The target is an eL8/eL30/eS12/Gadd45 ribosomal protein domain from the archaeal group Nitrososphaerota. Its binding site spans exposed strand residues, flanking helices and nearby loops, including the chain's C-terminal end.

Target sequence: MTSLKPFEKTLKNIRKTGKVAYGFKQSLSSSNQSKLIICSSTVTTENITLLEEKCKQNSIPFITTDQNSIGLSKILGLNYRISVFSIIDADESDLNLILSKL

The starting binder is a 119-residue nanobody: QVQLQESGGGLVQAGGSLRLSCAASGSSLAFYNMGWYRQAPGKLRELVAAIYLYGGTEYADSVKGRFTISRDNAKNTVYLQMNSLKAEDTAVYYCNARAVLGSRIYEYWGQGTQVTVSS

Residues are numbered sequentially along each chain, not by an antibody scheme. Every structure here is a prediction, and every effect is calculated from the modelled interface rather than measured. Each mutant alters the binder and is compared with its parent, the best design so far.

What does p.Tyr32His do in CDR1? The mutant ranks higher and becomes the parent. Neither tyrosine nor the smaller histidine holds a steady contact with the target, so the contacts leave the gain unexplained.

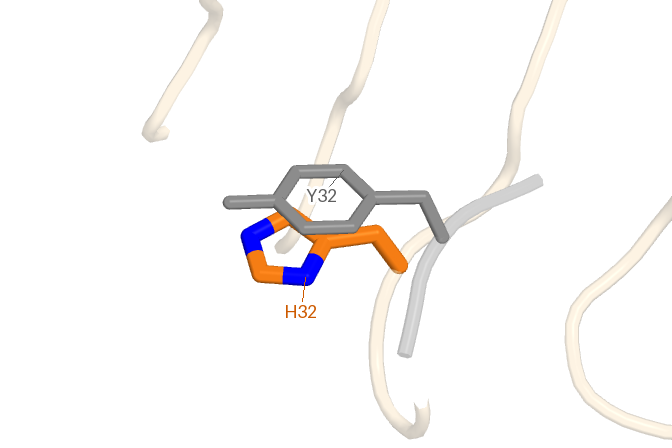
The p.Tyr32His change, with the old side chain gray and the new one orange; target residues, blue in these close-ups, are too distant to appear. Only one of the repeated predictions is pictured each time, with dashes for its possible hydrogen bonds; the text goes by what most predictions agree on, which may be fewer bonds.

Does an aromatic ring nearby, p.Leu29Tyr, make a difference? Computed binding goes up, and the change is kept. Neither residue 29 engages the target, but binder His32 now lies against target Leu99 and Leu102 and hydrogen-bonds to the latter's backbone. Other contacts lapse, including binder Phe31 with target Ser59, so the benefit may come from a shifted pose.

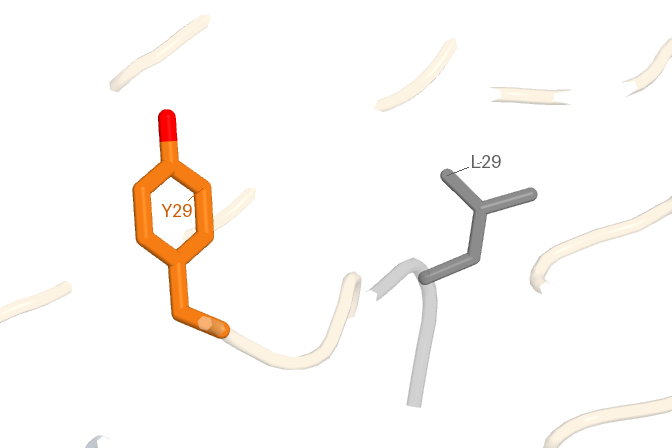
The p.Leu29Tyr change, with the old binder laid onto the new pose and no target residue within range.

What about a positive charge in CDR2, p.Gly55Lys? It is predicted to be tolerated, without gain, and the parent stays. Glycine only grazes target Glu92, while lysine grazes Glu92 and Asn96 without forming a salt bridge. The backbone of binder Gly56 loses its hydrogen bond to that glutamate.

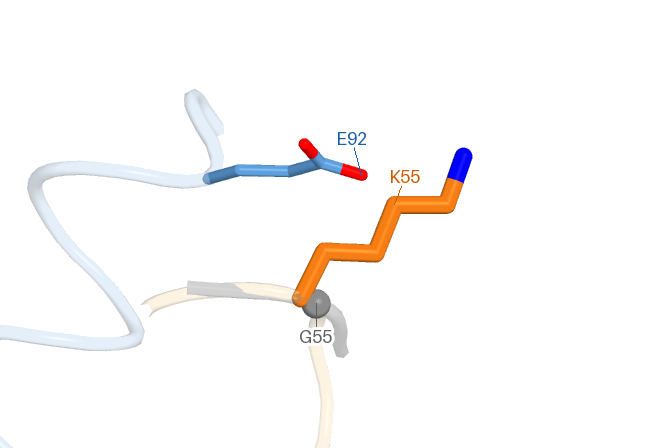
The p.Gly55Lys change beside target Glu92.

How does a flexible chain compare with a ring in CDR2, as in p.Tyr52Met? The two rank about equally, so tyrosine stays. Methionine preserves the packing against target Asn96 and Ser100 and adds Leu99, but binder Gly56 loses its bond to target Glu92. Gains and losses may cancel.

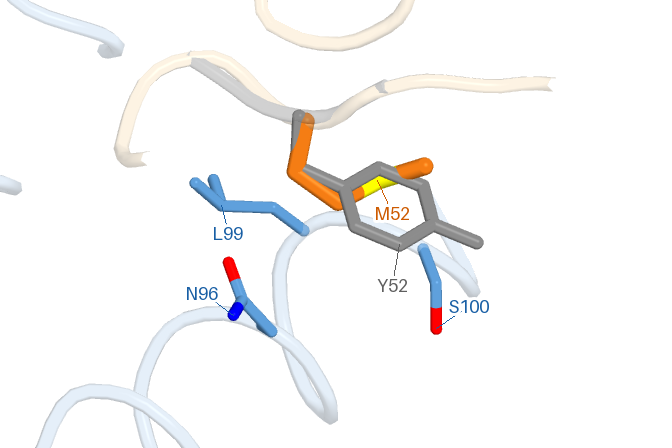
The p.Tyr52Met change with target Asn96, Leu99 and Ser100.

What follows when p.Val100Tyr enlarges a CDR3 side chain? Computed binding falls sharply, and valine is retained. Valine rests on target Pro61 and Ile63. Tyrosine keeps Pro61 and the backbone bond to target Phe62, but leaves Ile63 for Leu99 and Leu102. Binder His32 loses its hold on those same leucines, suggesting that the larger ring displaces it.

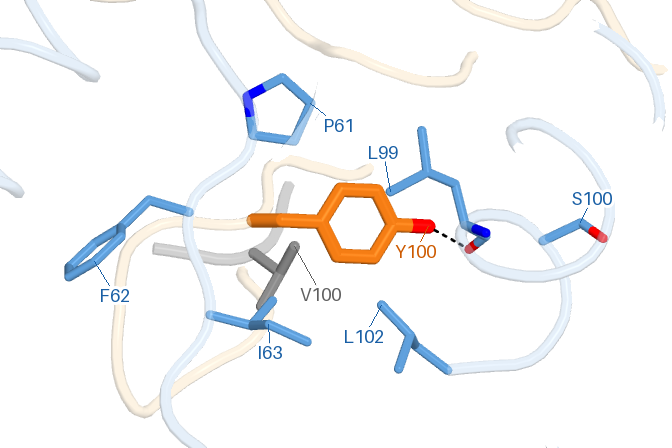
The p.Val100Tyr change among target Pro61, Phe62, Ile63, Leu99 and Leu102.

Does removing a hydroxyl in CDR2, p.Tyr54Phe, matter? The mutant ranks lower and is set aside. Phenylalanine still lies against target Lys35 and Leu99, and adds Leu95, but cannot make tyrosine's hydrogen bond to the Lys35 backbone. That missing bond is the likely cost.

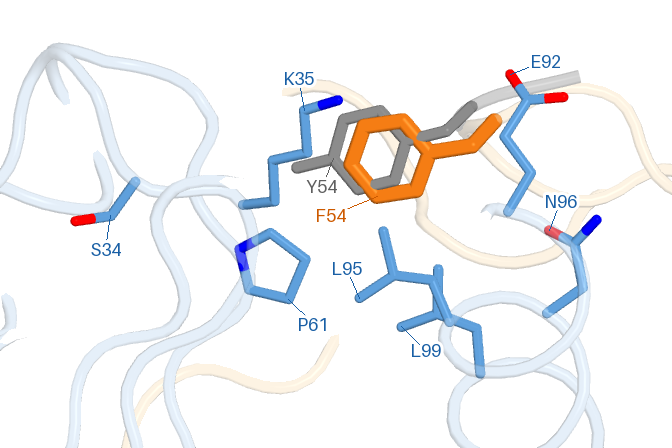
The p.Tyr54Phe change near target Lys35, Leu95 and Leu99.

And proline at the same position, p.Tyr54Pro? The calculation strongly disfavors it, and the parent stands. Proline reaches target Leu95 but gives up both the hydrogen bond and the packing with Lys35 and Leu99. Its constrained backbone may also reshape the loop.

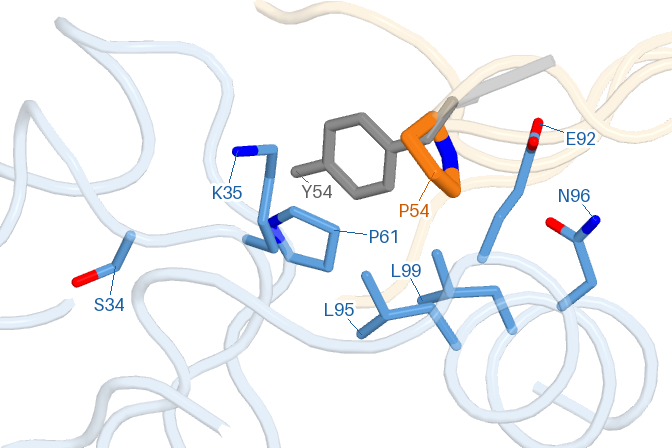
The p.Tyr54Pro change near target Lys35, Leu95 and Leu99.

What comes of reversing a CDR2 charge with p.Glu58Lys? It is predicted to be advantageous and is carried forward. Neither side chain makes a lasting target contact. Longer-range electrostatics could contribute, but the contacts offer no explanation.

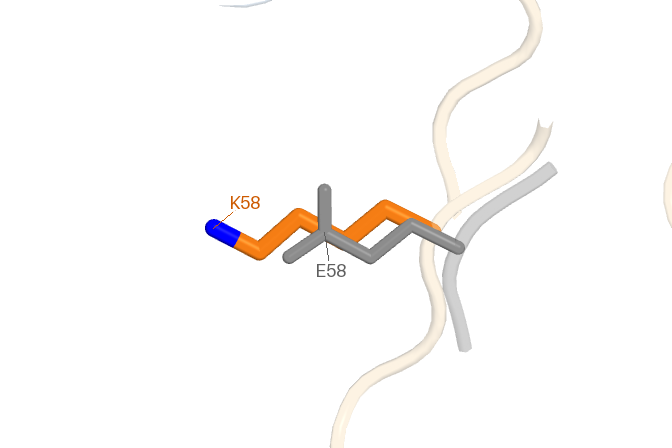
The p.Glu58Lys change, with no target residue near enough to draw.

How does an acid fare in CDR1, with p.Tyr29Asp? It ranks worse and is dropped. In the current parent, Tyr29 leans on target Lys56, which aspartate scarcely reaches. Packing along the lysine seems worth more than an opposite charge nearby, even with a new bond from the binder's Ser28 backbone to target Ser59.

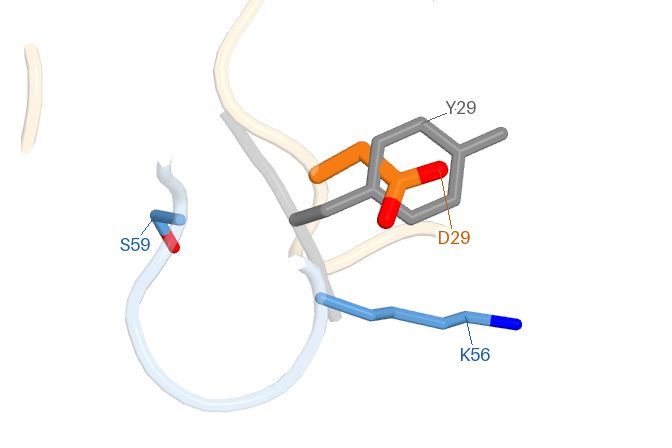
The p.Tyr29Asp change with target Lys56 and Ser59.

What if p.Tyr54Phe is paired with p.Ser103Gly in CDR3? Computed binding drops steeply, and neither is kept. Residue 54 again loses its bond to target Lys35, while the backbone of residue 103 switches its hydrogen bond from target Thr64 to Met1. Binder Leu101 also leaves target Glu52. Glycine may loosen CDR3, though its effect is not isolated here.

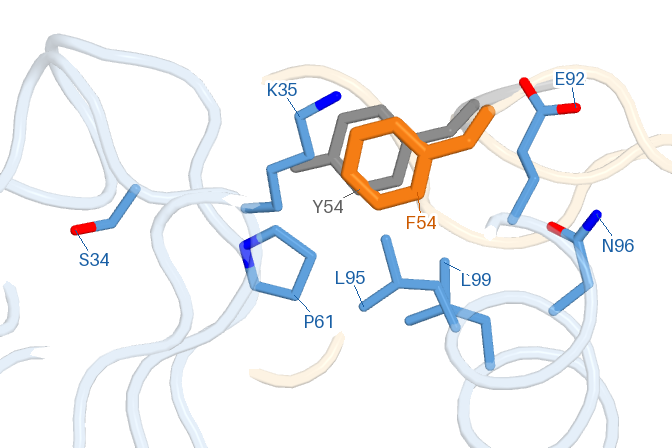
The p.Tyr54Phe change of this pair, near target Lys35, Leu95 and Leu99.

How do p.Tyr52Asn in CDR2 and p.Arg98Lys in CDR3 act together? The calculation favors the pair, and both enter the parent. Asn52 hydrogen-bonds to target Asn96, where tyrosine only packed, and keeps contact with Leu99. The binder's Thr57 backbone also bonds to Asn96, and its His32 gains target Pro61. Lys98, however, loses arginine's bond to the target's Leu102 backbone. The new polar contacts may outweigh that loss, but neither change can be credited alone.

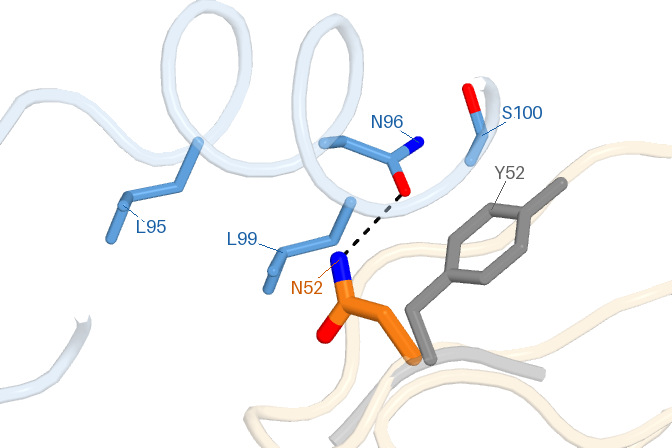
The p.Tyr52Asn change with target Leu95, Asn96, Leu99 and Ser100.

Does p.Ser28Lys in CDR1 shift the ranking? It stays about level, and the parent is unchanged. Serine and lysine both merely brush target Lys56, as might be expected at the rim of an interface.

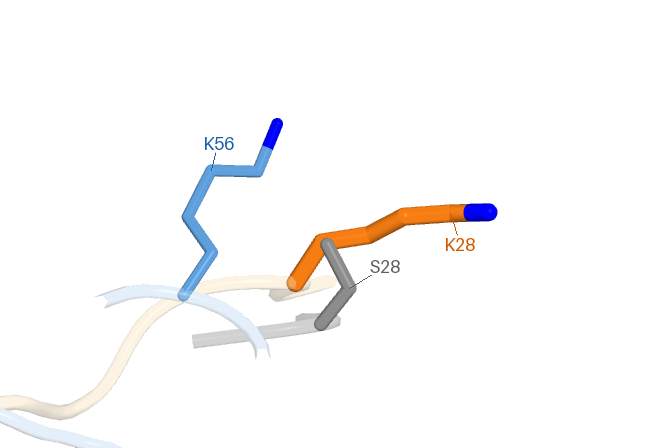
The p.Ser28Lys change beside target Lys56.

What happens when p.His32Tyr restores the original CDR1 residue? The mutant ranks far lower, so histidine remains. Tyrosine keeps the contacts with target Leu99 and Leu102, including the backbone bond, but loses Pro61. Binder Thr57 loses its bond to target Asn96, and binder Arg104 its salt bridge with target Glu52. The larger ring may unsettle the wider interface.

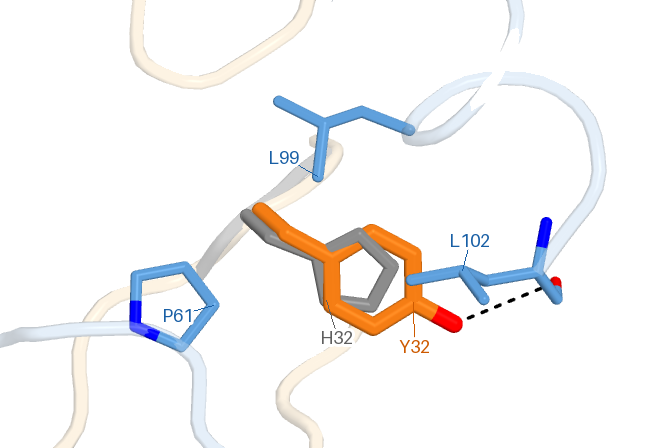
The p.His32Tyr change among target Pro61, Leu99 and Leu102.

What does a carboxylate do in CDR2, with p.Tyr54Asp? It is predicted to be very damaging and is discarded. The mutant cannot be placed reliably on the target, so its contacts are unknown. A short, charged side chain is plausibly a poor substitute for a ring lying against target Lys35 and Leu99.

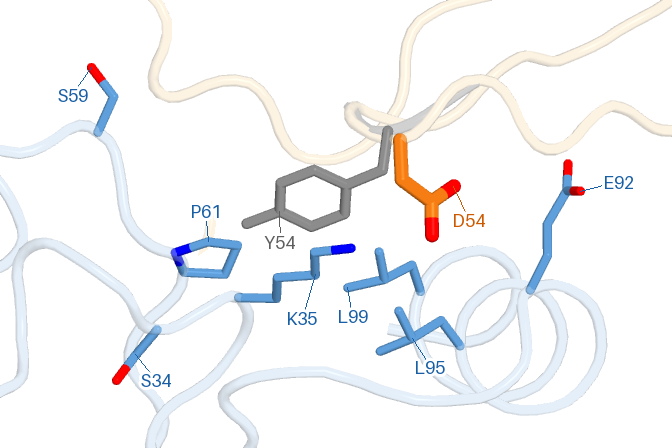
The p.Tyr54Asp mutant laid onto the parent's pose, near target Lys35, Pro61, Leu95 and Leu99.

And p.His32Asp together with p.Tyr54Gln? This mutant ranks much worse and is also discarded. Its modelled position is too uncertain to read contacts from. Both rings that meet target Leu99 in the parent are gone, but their shares of the loss cannot be separated.

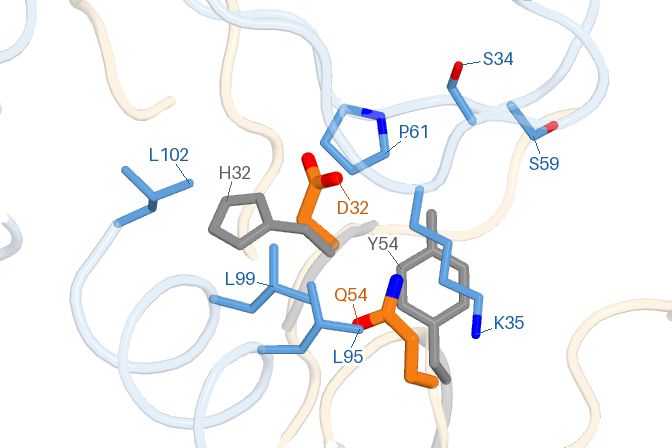
The p.His32Asp and p.Tyr54Gln changes laid onto the parent's pose, near target Lys35, Pro61, Leu99 and Leu102.

How does CDR1 respond to p.Asn33Glu? Computed binding goes down a long way, and the parent holds. Like asparagine, glutamate only skims target Leu99 and Ser100, but neighbouring binder His32 loses its bond to the target's Leu102 backbone. A negative charge may sit badly so near the target's C-terminus.

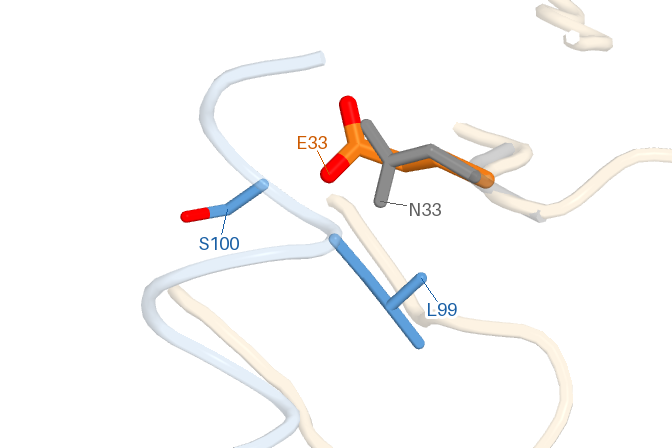
The p.Asn33Glu change beside target Leu99 and Ser100.

What about a hydrophobic residue there, p.Asn33Leu? It ranks better and becomes the parent. Leucine settles against target Ser100, which asparagine hardly touches, and probably helps by filling space without adding charge.

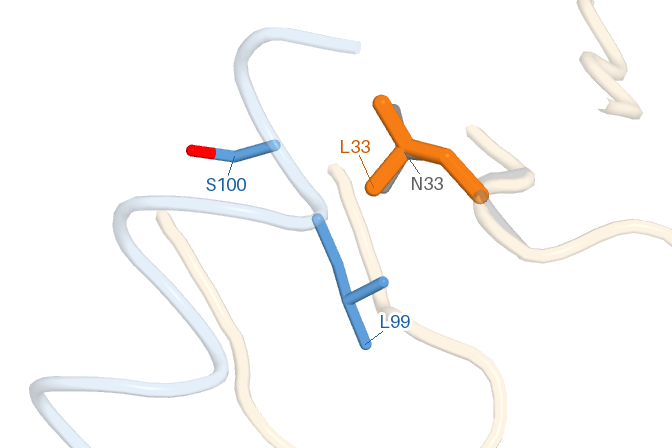
The p.Asn33Leu change beside target Leu99 and Ser100.

What results from enlarging both CDR1 and CDR2, with p.His32Tyr and p.Gly56Phe? The pair is heavily disfavored by the calculation and is not kept. Phe56 covers target Glu92 and Asn96, which glycine only brushes. Tyr32, though, lacks histidine's contact with target Pro61 and its backbone hydrogen bond, made in this parent to target Leu99. Binder Thr57 again loses target Asn96. This echoes p.His32Tyr alone, although Phe56 may contribute.

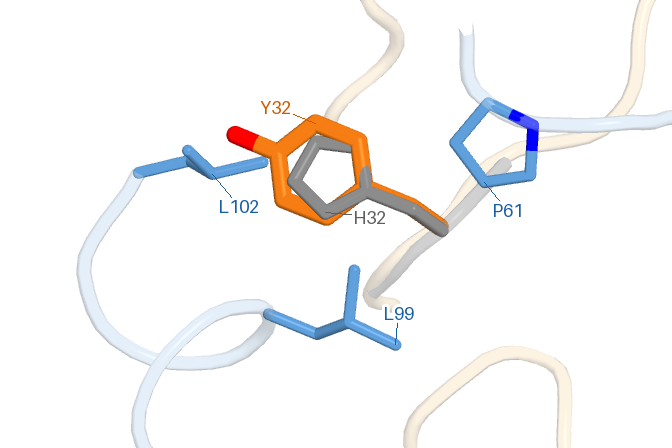
The p.His32Tyr change of this pair, with target Pro61, Leu99 and Leu102.

How does an aliphatic side chain serve in CDR2, with p.Tyr54Leu? It ranks far below the parent, and tyrosine stays. Leucine touches target Lys35, Leu95 and Leu99 but cannot bond to the Lys35 backbone, and binder Thr57 loses target Asn96. Hydrophobic contact alone appears insufficient here.

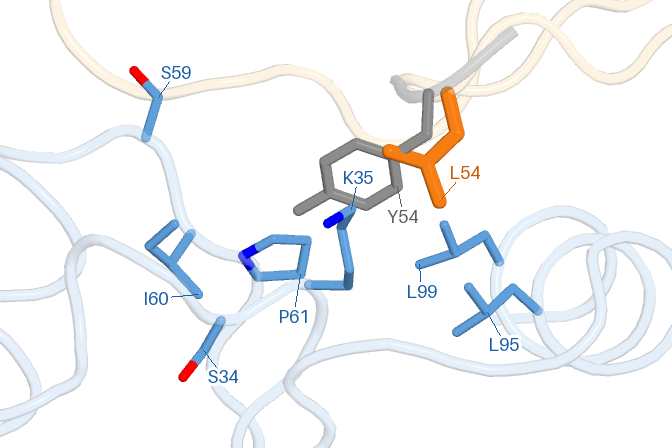
The p.Tyr54Leu change near target Lys35, Pro61, Leu95 and Leu99.

The best design overall carries p.Leu29Tyr, p.Tyr32His, p.Asn33Leu, p.Tyr52Asn, p.Glu58Lys and p.Arg98Lys. It ranks far above the starting nanobody, and its interface is predicted with confidence.

Final sequence: QVQLQESGGGLVQAGGSLRLSCAASGSSYAFHLMGWYRQAPGKLRELVAAINLYGGTKYADSVKGRFTISRDNAKNTVYLQMNSLKAEDTAVYYCNAKAVLGSRIYEYWGQGTQVTVSS

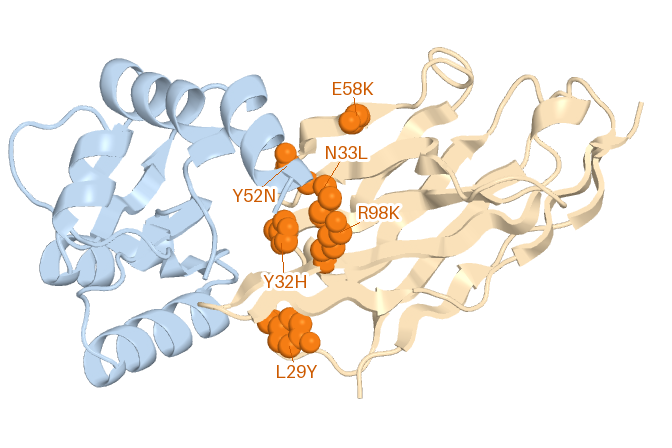
The final complex, with the target pale blue, the binder pale orange and side chains that differ from the start as orange spheres.

The predictions favor a binder that covers the target's hydrophobic Pro61, Leu99 and Leu102 while hydrogen-bonding to exposed backbone nearby. Binder position 54 does best with tyrosine, whose ring packs while its hydroxyl reaches the backbone of target Lys35. Position 32 prefers compact histidine, with leucine beside it at 33, and tyrosine leads at 29. Asparagine at 52, favored together with lysine at 98, joins the binder's Thr57 backbone in bonding to target Asn96. Lysine at 58 is favored without a direct contact. In CDR3, small, hydrophobic Val100 fits against target Pro61 and Ile63, while the backbone of binder Gly102 and Ser103 bonds to the target strand carrying Phe62 and Thr64.

The calculations argue against replacing binder Tyr54, putting tyrosine at 32 or 100, and placing acids at 29 or 33. Added contact is not enough to raise predicted binding when it comes at the expense of these well-placed side chains and hydrogen bonds.